# Tuning an antibody Fv against a Streptomyces phosphopantetheinyl transferase

The target is a 4'-phosphopantetheinyl transferase family protein from Streptomyces, or possibly one domain of it.

Target sequence: PRPPPHGRPALRTPGVGTPGVHFSLSHSGGLVLVALAGAPVGVDVEGLATAQAVLSARSALHVAERDELTLLPAHERPAAFTRAWVRKEAYLKGLGTGLVRDPALDYVGTGPLPVAPAPDWTLRDVLVPAGYAAAVALRSA

Starting Fv, numbered sequentially along each chain: VH: QVQLVQSGAEVKKPGSSVKVSCKASGYTVSSHAMHWVRQAPGQGLEWIGYIFTYEGETEYNQKFKDKATITADESTNTAYMELSSLRSEDTAVYYCARKEHDRDYWGQGTLVTVSS VL: DIQMTQSPSTLSASVGDRVTITCSASSSVPRLHWYQQKPGKAPKLLIYTIIFLASGVPARFSGSGSGTEFTLTISSLQPDDFATYYCHQAKNGVVTFGQGTKVEVK

Computed backbone of the complex, before any changes:
Amino acid sequence: PRPPPHGRPALRTPGVGTPGVHFSLSHSGGLVLVALAGAPVGVDVEGLATAQAVLSARSALHVAERDELTLLPAHERPAAFTRAWVRKEAYLKGLGTGLVRDPALDYVGTGPLPVAPAPDWTLRDVLVPAGYAAAVALRSA
Amino acid sequence: QVQLVQSGAEVKKPGSSVKVSCKASGYTVSSHAMHWVRQAPGQGLEWIGYIFTYEGETEYNQKFKDKATITADESTNTAYMELSSLRSEDTAVYYCARKEHDRDYWGQGTLVTVSS
Amino acid sequence: DIQMTQSPSTLSASVGDRVTITCSASSSVPRLHWYQQKPGKAPKLLIYTIIFLASGVPARFSGSGSGTEFTLTISSLQPDDFATYYCHQAKNGVVTFGQGTKVEVK
Repeated sequence: PRPPPHGRPALRTPGVGTPGVHFSLSHSGGLVLVALAGAPVGVDVEGLATAQAVLSARSALHVAERDELTLLPAHERPAAFTRAWVRKEAYLKGLGTGLVRDPALDYVGTGPLPVAPAPDWTLRDVLVPAGYAAAVALRSA
Repeated sequence: QVQLVQSGAEVKKPGSSVKVSCKASGYTVSSHAMHWVRQAPGQGLEWIGYIFTYEGETEYNQKFKDKATITADESTNTAYMELSSLRSEDTAVYYCARKEHDRDYWGQGTLVTVSS
Repeated sequence: DIQMTQSPSTLSASVGDRVTITCSASSSVPRLHWYQQKPGKAPKLLIYTIIFLASGVPARFSGSGSGTEFTLTISSLQPDDFATYYCHQAKNGVVTFGQGTKVEVK
């Protein structure tokens, strides 16, 4: 995602709340991601979780995602967890609900391809340097 | 940048009401949930409720369900919390907050003092 | 509602000490957050979702735990860290805070 072209006024979209530009910001280590869109958008980036962090936070995953991690060799679990985590955070940030929606409710997948939790959302991984994972969620028609 | 600026301190008598405002800048108030939290002098934090007008959602702590009314006005980009039937126990600093997973934005707080 | 209980209520410590604060939930919660508050200031998010540091939070802060038991650790206390700390959860949209732990100069 990138800012609107120079000189372009903010877009208004009927039925999606207040008019104007939507944005989301995330940073981790030396990386910063900014997303700008004419519709609700969320972005997240994180460095690879430690094995201990995976154990501490697995209750924030959907039950199917927890099952997926259990089937992986232990050394693959941090990357799979981190993919799922940034996907969930991007989606929840896009929804705008903040902390009130339990991330365990939404399946996004721990594998190489993200799964959008709802048909009116697009969820994609974002290419970032090794040792990080990132995702973006955008509400679509 | 996102900022939340609250209305000034209030001194109220028991039985009256007060309406605290929280003006948002740097984003559209309806696009994210807005929480209200209070802190009585020398005490901890207590959640009052939130409003999320994009989805038409309002939720209250049961303790405050008949005490507080949370609203938002998109035309002025301002959220409000009204407290009715004030008692001395309602003396506290009241905060608005936009709470996200990886970051928060808090207003500066509004002291409401209820005394006769 | 899920009740959050912090221990200890007050903790006296010196610069350089390792400080540990615990938070117990009355029933299992999937996520827990930690806030720091100094007198006259709004709370500041330190750790979200048990383990993740909020923006600008120094690495001496860390979190751990799961289920009903959670811990905030400051590995080497600094002068700026004397404050009151709160845990916080939001399961099913209902938010509760712990009663707070004041970390004060020994």

However plausible they look, all structures and binding effects here are computed predictions, not measurements.

## Round 1: VH Ala33 and Lys99

Q: What happens with valine in place of VH Ala33 in CDR-H1 and leucine in place of VH Lys99 in CDR-H3?

A: The pair is predicted to stabilize the complex and becomes the running best. VH Val33 keeps the backbone hydrogen bond to target Gly96 and also reaches Thr97. Where lysine only grazed the surface, VH Leu99 makes a backbone hydrogen bond with target Leu99, although VL Gly93 loses its own with target Val100. Nonpolar side chains may suit this largely uncharged stretch of loop, but neither mutation can be credited alone.

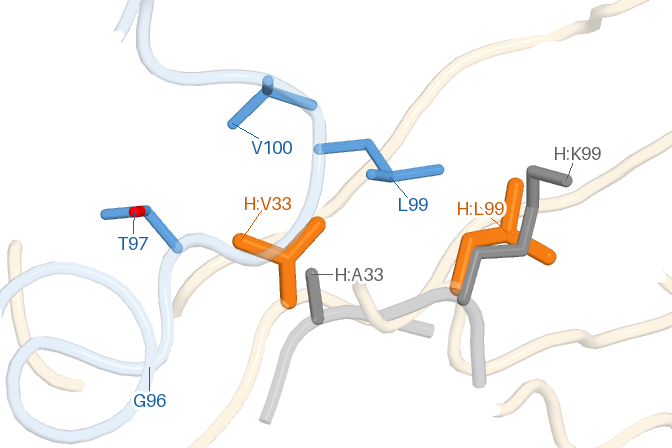
Valine in place of VH Ala33 and leucine in place of VH Lys99, with old side chains gray, new ones orange, and target Gly96, Thr97, Leu99 and Val100 blue. Throughout, dashed lines are the polar contacts of just the one model drawn; the text follows the consensus of the predictions, so the two can differ.

## Round 2: VH Ser31

Q: What does glycine in place of VH Ser31 do in CDR-H1?

A: Predicted binding is essentially unchanged, so serine stays. Either residue merely brushes target Leu95 and Gly96, suggesting that the side chain contributes little.

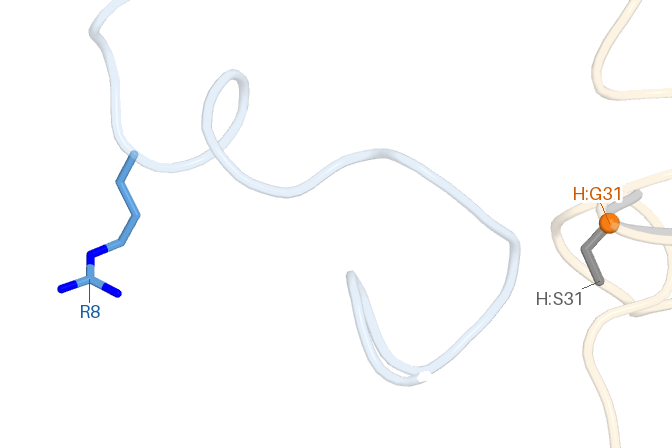
Glycine in place of VH Ser31, shown with target Arg8.

## Round 3: VL Ile51

Q: How does methionine in place of VL Ile51 fare in CDR-L2?

A: It is level with the running best by the score and is not kept. The longer, more flexible chain rests against target Ala53, just as isoleucine does. An added contact between VH His101 and target Lys93 brings no evident benefit.

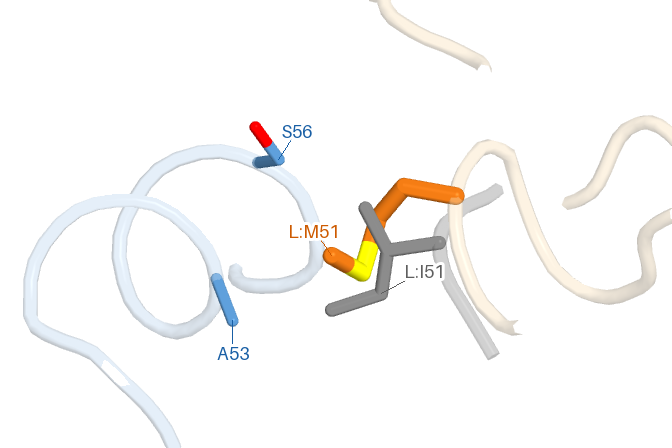
Methionine in place of VL Ile51, with target Ala53 and Ser56.

## Round 4: VH Glu55

Q: What about histidine in place of VH Glu55 in CDR-H2?

A: The complex is predicted to be about equally stable, and glutamate remains. Neither residue engages the target consistently, which may be why removing the negative charge matters so little.

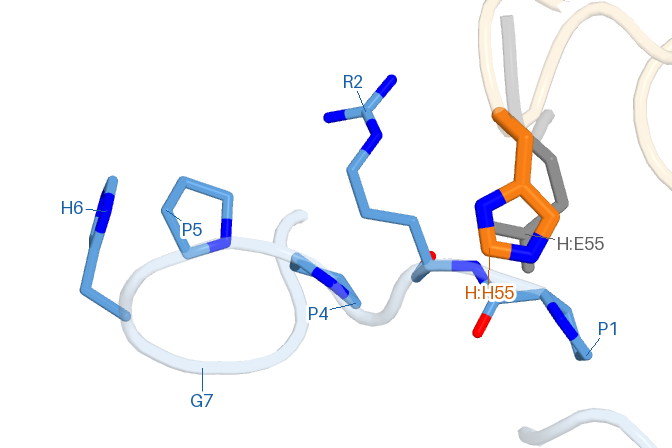
Histidine in place of VH Glu55, with target Arg2, Pro4, Pro5 and His6.

## Round 5: VL Ile51

Q: How does valine in place of VL Ile51 fare?

A: It is predicted to improve binding and joins the running best. Valine touches target Ala53 as isoleucine did, so the contacts do not explain the gain. Since methionine made no difference, a compact side chain may simply sit more comfortably against this helix.

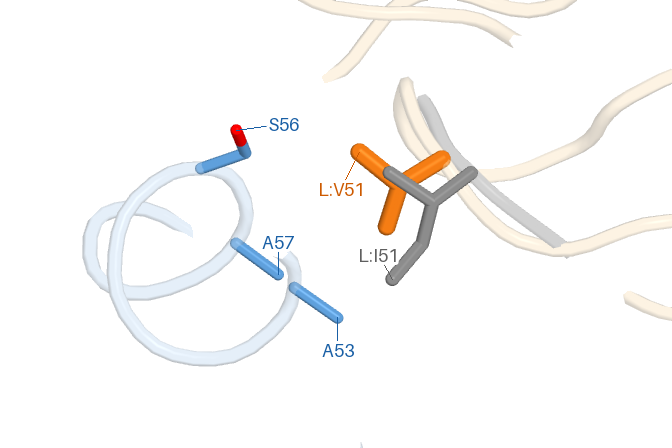
Valine in place of VL Ile51, with target Ala53, Ser56 and Ala57.

## Round 6: VL Pro30 and Ala90

Q: What follows from asparagine in place of VL Pro30 in CDR-L1 and threonine in place of VL Ala90 in CDR-L3?

A: This design is superior by the score, and both mutations carry forward. VL Asn30 retains the backbone hydrogen bond to target Ser59 and adds hydrogen bonds to that residue's backbone and to target Asp102, which proline only touched. VL Thr90 settles against target Val100, scarcely within alanine's reach, while VH His101 loses contact with target Leu92. The gain could come from the polar amide, the fuller packing or both.

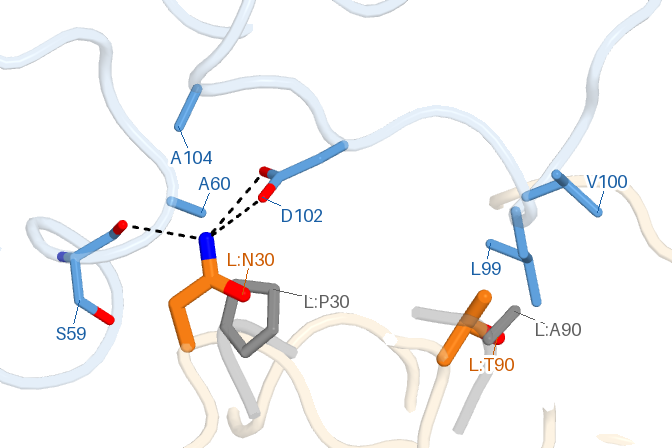
Asparagine in place of VL Pro30 and threonine in place of VL Ala90, with target Ser59, Leu99, Val100 and Asp102.

## Round 7: VH Asp102

Q: What is the effect of histidine in place of VH Asp102 in CDR-H3?

A: The mutation is predicted to stabilize the complex, giving a new running best. Aspartate formed a salt bridge with target Lys93 but sat close to the like charge of target Asp44. Histidine instead hydrogen-bonds to target Asp44 and Glu46, so relief of repulsion probably outweighs the lost bridge. Elsewhere, VL Arg31 gains a salt bridge with target Asp102, and VH Glu100 and His101 meet target Gly98 and Trp85 respectively. VL Tyr48 gives up its hydrogen bond to target Glu46.

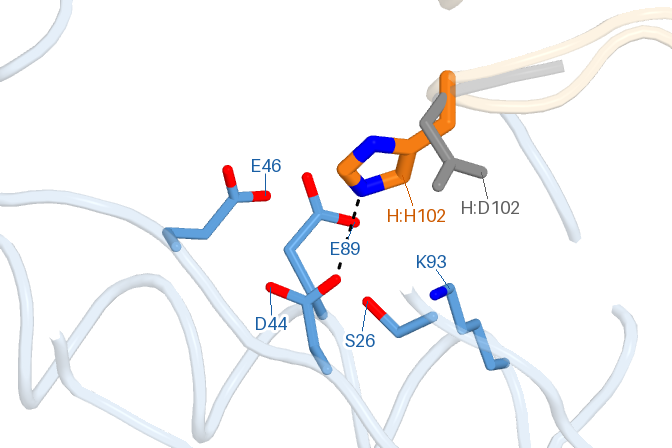
Histidine in place of VH Asp102, with target Asp44, Glu46, Glu89 and Lys93.

## Round 8: VL Thr49 and Phe52

Q: What happens in CDR-L2 with valine in place of both VL Thr49 and VL Phe52?

A: Together they are predicted to impair binding, and neither is kept. VL Val49 still touches target Trp85, but VL Val52 loses the phenyl ring's contacts with target Ala57, Phe81 and Trp85. Other contacts slip too, including that between VL Ile50 and target Ser56. Valine is probably too short to cover this hydrophobic patch, though the paired mutations leave the cause uncertain.

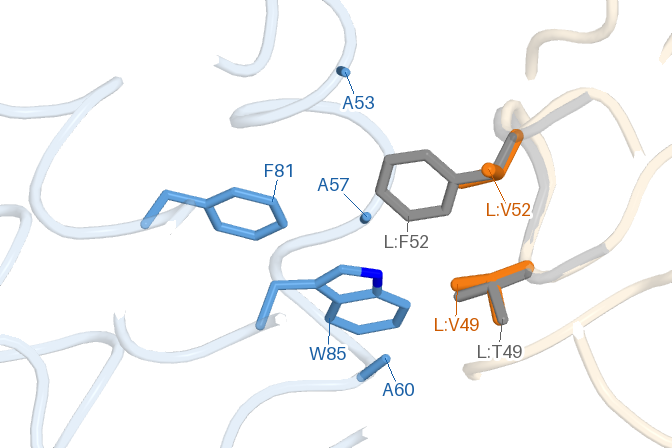
Valine in place of both VL Thr49 and VL Phe52, with target Ala57, Phe81 and Trp85.

## Round 9: VH Tyr50 and Thr53

Q: How does CDR-H2 respond to phenylalanine in place of VH Tyr50 and valine in place of VH Thr53?

A: Predicted binding holds steady, and the running best stands. Either ring lies against target Val100, so the tyrosine hydroxyl looks dispensable, and VH position 53 has no lasting contact before or after. VH His102 loses its hydrogen bond to target Glu46 at no apparent cost.

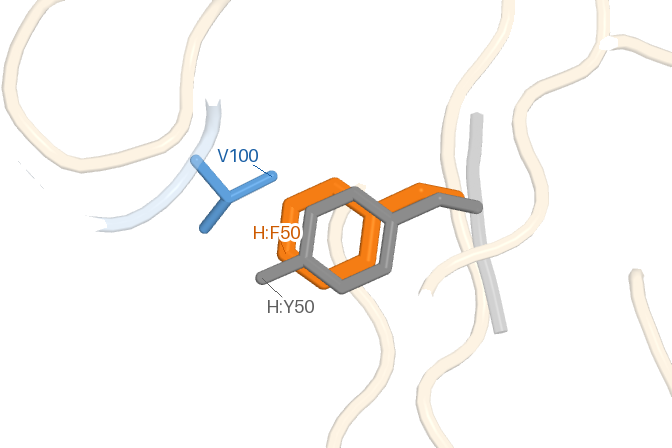
Phenylalanine in place of VH Tyr50, with target Val100.

## Round 10: VH Ser31 and VL Ser55

Q: What comes of leucine in place of VH Ser31 in CDR-H1 and aspartate in place of VL Ser55 in CDR-L2?

A: The result is roughly a tie by the score, so both serines stay. VH Leu31 reaches target His22, and VL Asp55 turns a glancing contact with target His27 into a closer one. Extra contact alone evidently need not improve a design.

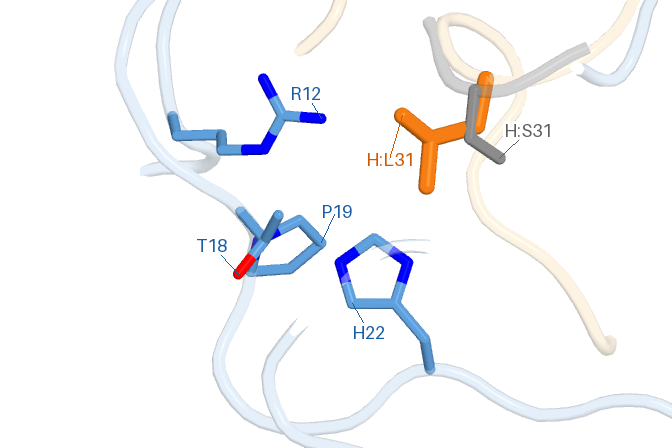
Leucine in place of VH Ser31, with target Arg12, Thr18, Pro19 and His22.

## Round 11: VL Arg31

Q: What does tyrosine in place of VL Arg31 do in CDR-L1?

A: It is predicted to destabilize the complex and is dropped. Tyrosine still lies against target Asp102 and Pro103, and it hydrogen-bonds to the target backbone at Leu99, Val100 and Asp102. Being neutral, however, it cannot keep arginine's salt bridge with target Asp102, and neighboring VL Asn30 loses part of its hold on target Ser59. The added hydrogen bonds apparently cannot make up for these losses.

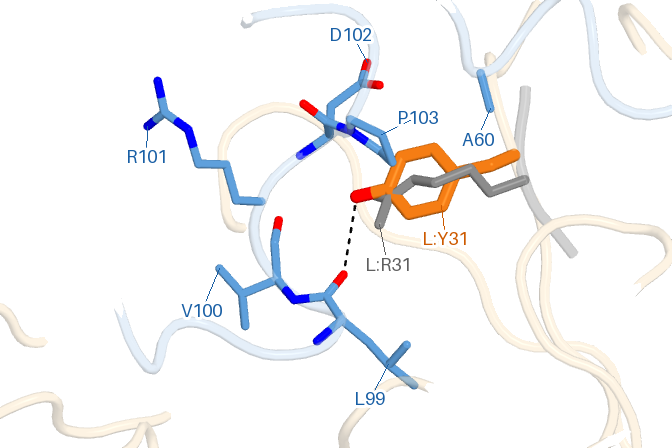
Tyrosine in place of VL Arg31, with target Leu99, Val100, Asp102 and Pro103.

## Round 12: VH Tyr54 and VL Thr49

Q: What about serine in place of VH Tyr54 in CDR-H2, together with valine in place of VL Thr49?

A: Predicted stability hardly moves, and neither mutation is adopted. Serine forfeits the hydrogen bond to target Arg139, valine maintains contact with target Trp85, and the bond from VH His102 to target Glu46 again disappears. Because VL Val49 is tolerated here, losing VL Phe52 is the likelier cause of the setback in round 8.

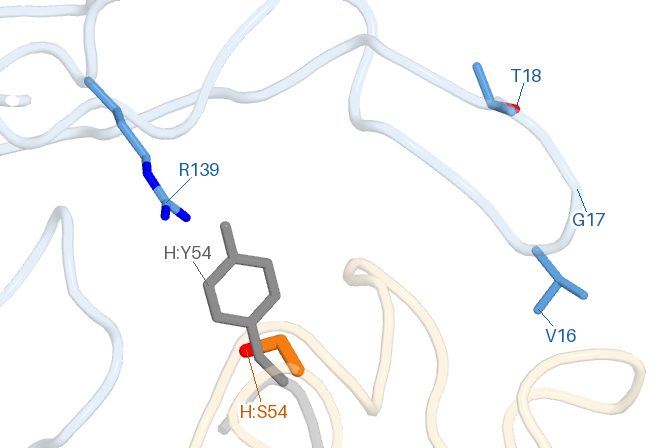
Serine in place of VH Tyr54, with target Val16, Gly17, Thr18 and Arg139.

## Round 13: VH His102

Q: What is the effect of serine in place of VH His102?

A: This variant is inferior by the score, so histidine stays. Serine loses the hydrogen bonds to target Asp44 and Glu46 and only skims Lys93. The contacts of VH Glu100 with target Gly98 and VH His101 with target Trp85 also vanish. Removing a negative charge therefore seems only part of the gain in round 7, with histidine's reach probably mattering too.

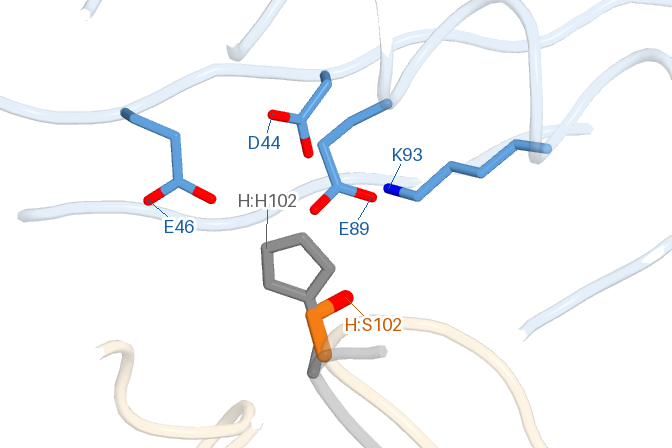
Serine in place of VH His102, with target Asp44, Glu46, Glu89 and Lys93.

## Round 14: VL Arg31

Q: How does isoleucine in place of VL Arg31 fare?

A: It is predicted to impair binding severely, and arginine is retained. Isoleucine touches target Ala60 and Pro103, but its hydrocarbon side chain supplies neither the salt bridge to target Asp102 nor the hydrogen bond to the backbone of target Leu99. The Fv also shifts on the target. Tyrosine at least kept hydrogen bonds to this loop, which may explain its smaller penalty.

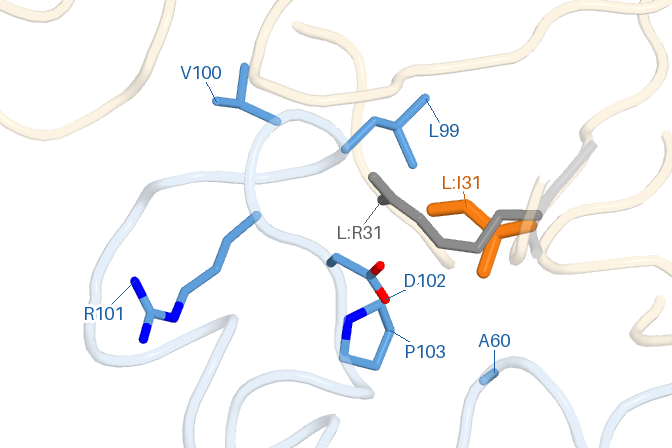
Isoleucine in place of VL Arg31, with target Ala60, Leu99, Asp102 and Pro103.

## Round 15: VH Tyr54 and Thr58

Q: What happens in CDR-H2 with phenylalanine in place of VH Tyr54 and serine in place of VH Thr58?

A: Binding is predicted to be much the same, leaving the running best in place. Without the hydroxyl, the ring loses its hydrogen bond to target Arg139 and only grazes that residue and Pro40. VH position 58 makes no persistent contact either way. As in round 12, that hydrogen bond appears expendable.

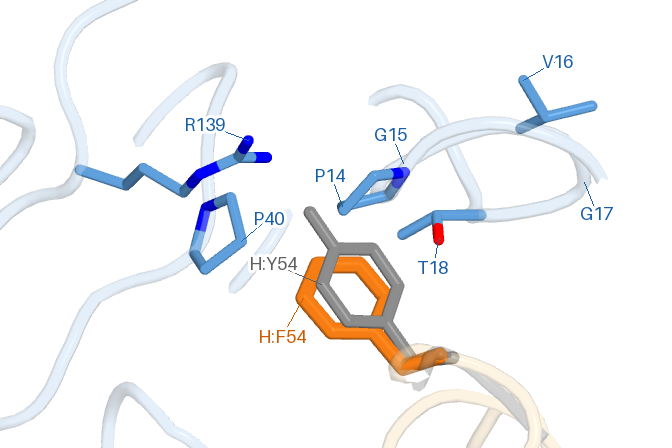
Phenylalanine in place of VH Tyr54, with target Val16, Thr18, Pro40 and Arg139.

## What this target wants

The overall best is the design from round 7, far superior to the start by the score. It carries VH Val33, Leu99 and His102, with VL Asn30, Val51 and Thr90, and its interface is predicted with confidence.

Final Fv: VH: QVQLVQSGAEVKKPGSSVKVSCKASGYTVSSHVMHWVRQAPGQGLEWIGYIFTYEGETEYNQKFKDKATITADESTNTAYMELSSLRSEDTAVYYCARLEHHRDYWGQGTLVTVSS VL: DIQMTQSPSTLSASVGDRVTITCSASSSVNRLHWYQQKPGKAPKLLIYTIVFLASGVPARFSGSGSGTEFTLTISSLQPDDFATYYCHQTKNGVVTFGQGTKVEVK

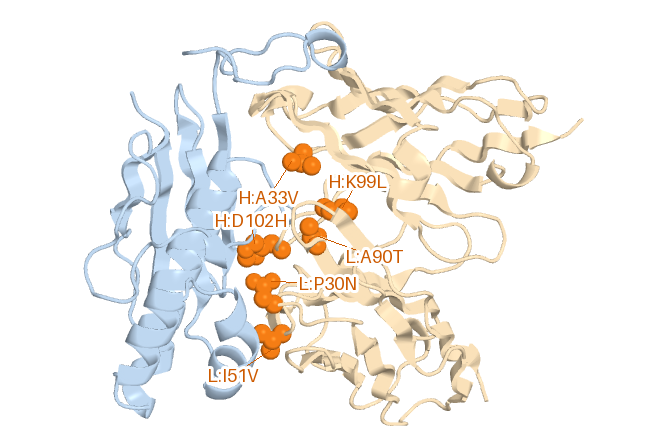
The whole final complex, with the target pale blue, the binder pale orange and side chains that differ from the start as orange spheres.

Along the target loop from Gly96 to Asp102, the predictions favor backbone hydrogen bonds flanked by nonpolar side chains, as the VH Val33 and Leu99 pair provides. They also favor a long, positive side chain at VL position 31 to meet target Asp102. VL Asn30 and Thr90 are favored as a pair, though only the asparagine, linking target Ser59 and Asp102, retains steady contacts in the final model.

Facing target Asp44 and Glu46, the preference at VH position 102 is histidine, a hydrogen-bond donor with enough reach. Against the target helices, the predictions favor compact VL Val51 beside target Ala53 and, most likely, aromatic VL Phe52 over target Ala57, Phe81 and Trp85.

The choices to avoid are an acidic or very short side chain at VH position 102, an uncharged and especially a purely aliphatic replacement for VL Arg31, and probably a small residue at VL position 52. The mutations tried in CDR-H2 and at VH position 31 leave predicted binding about where it was.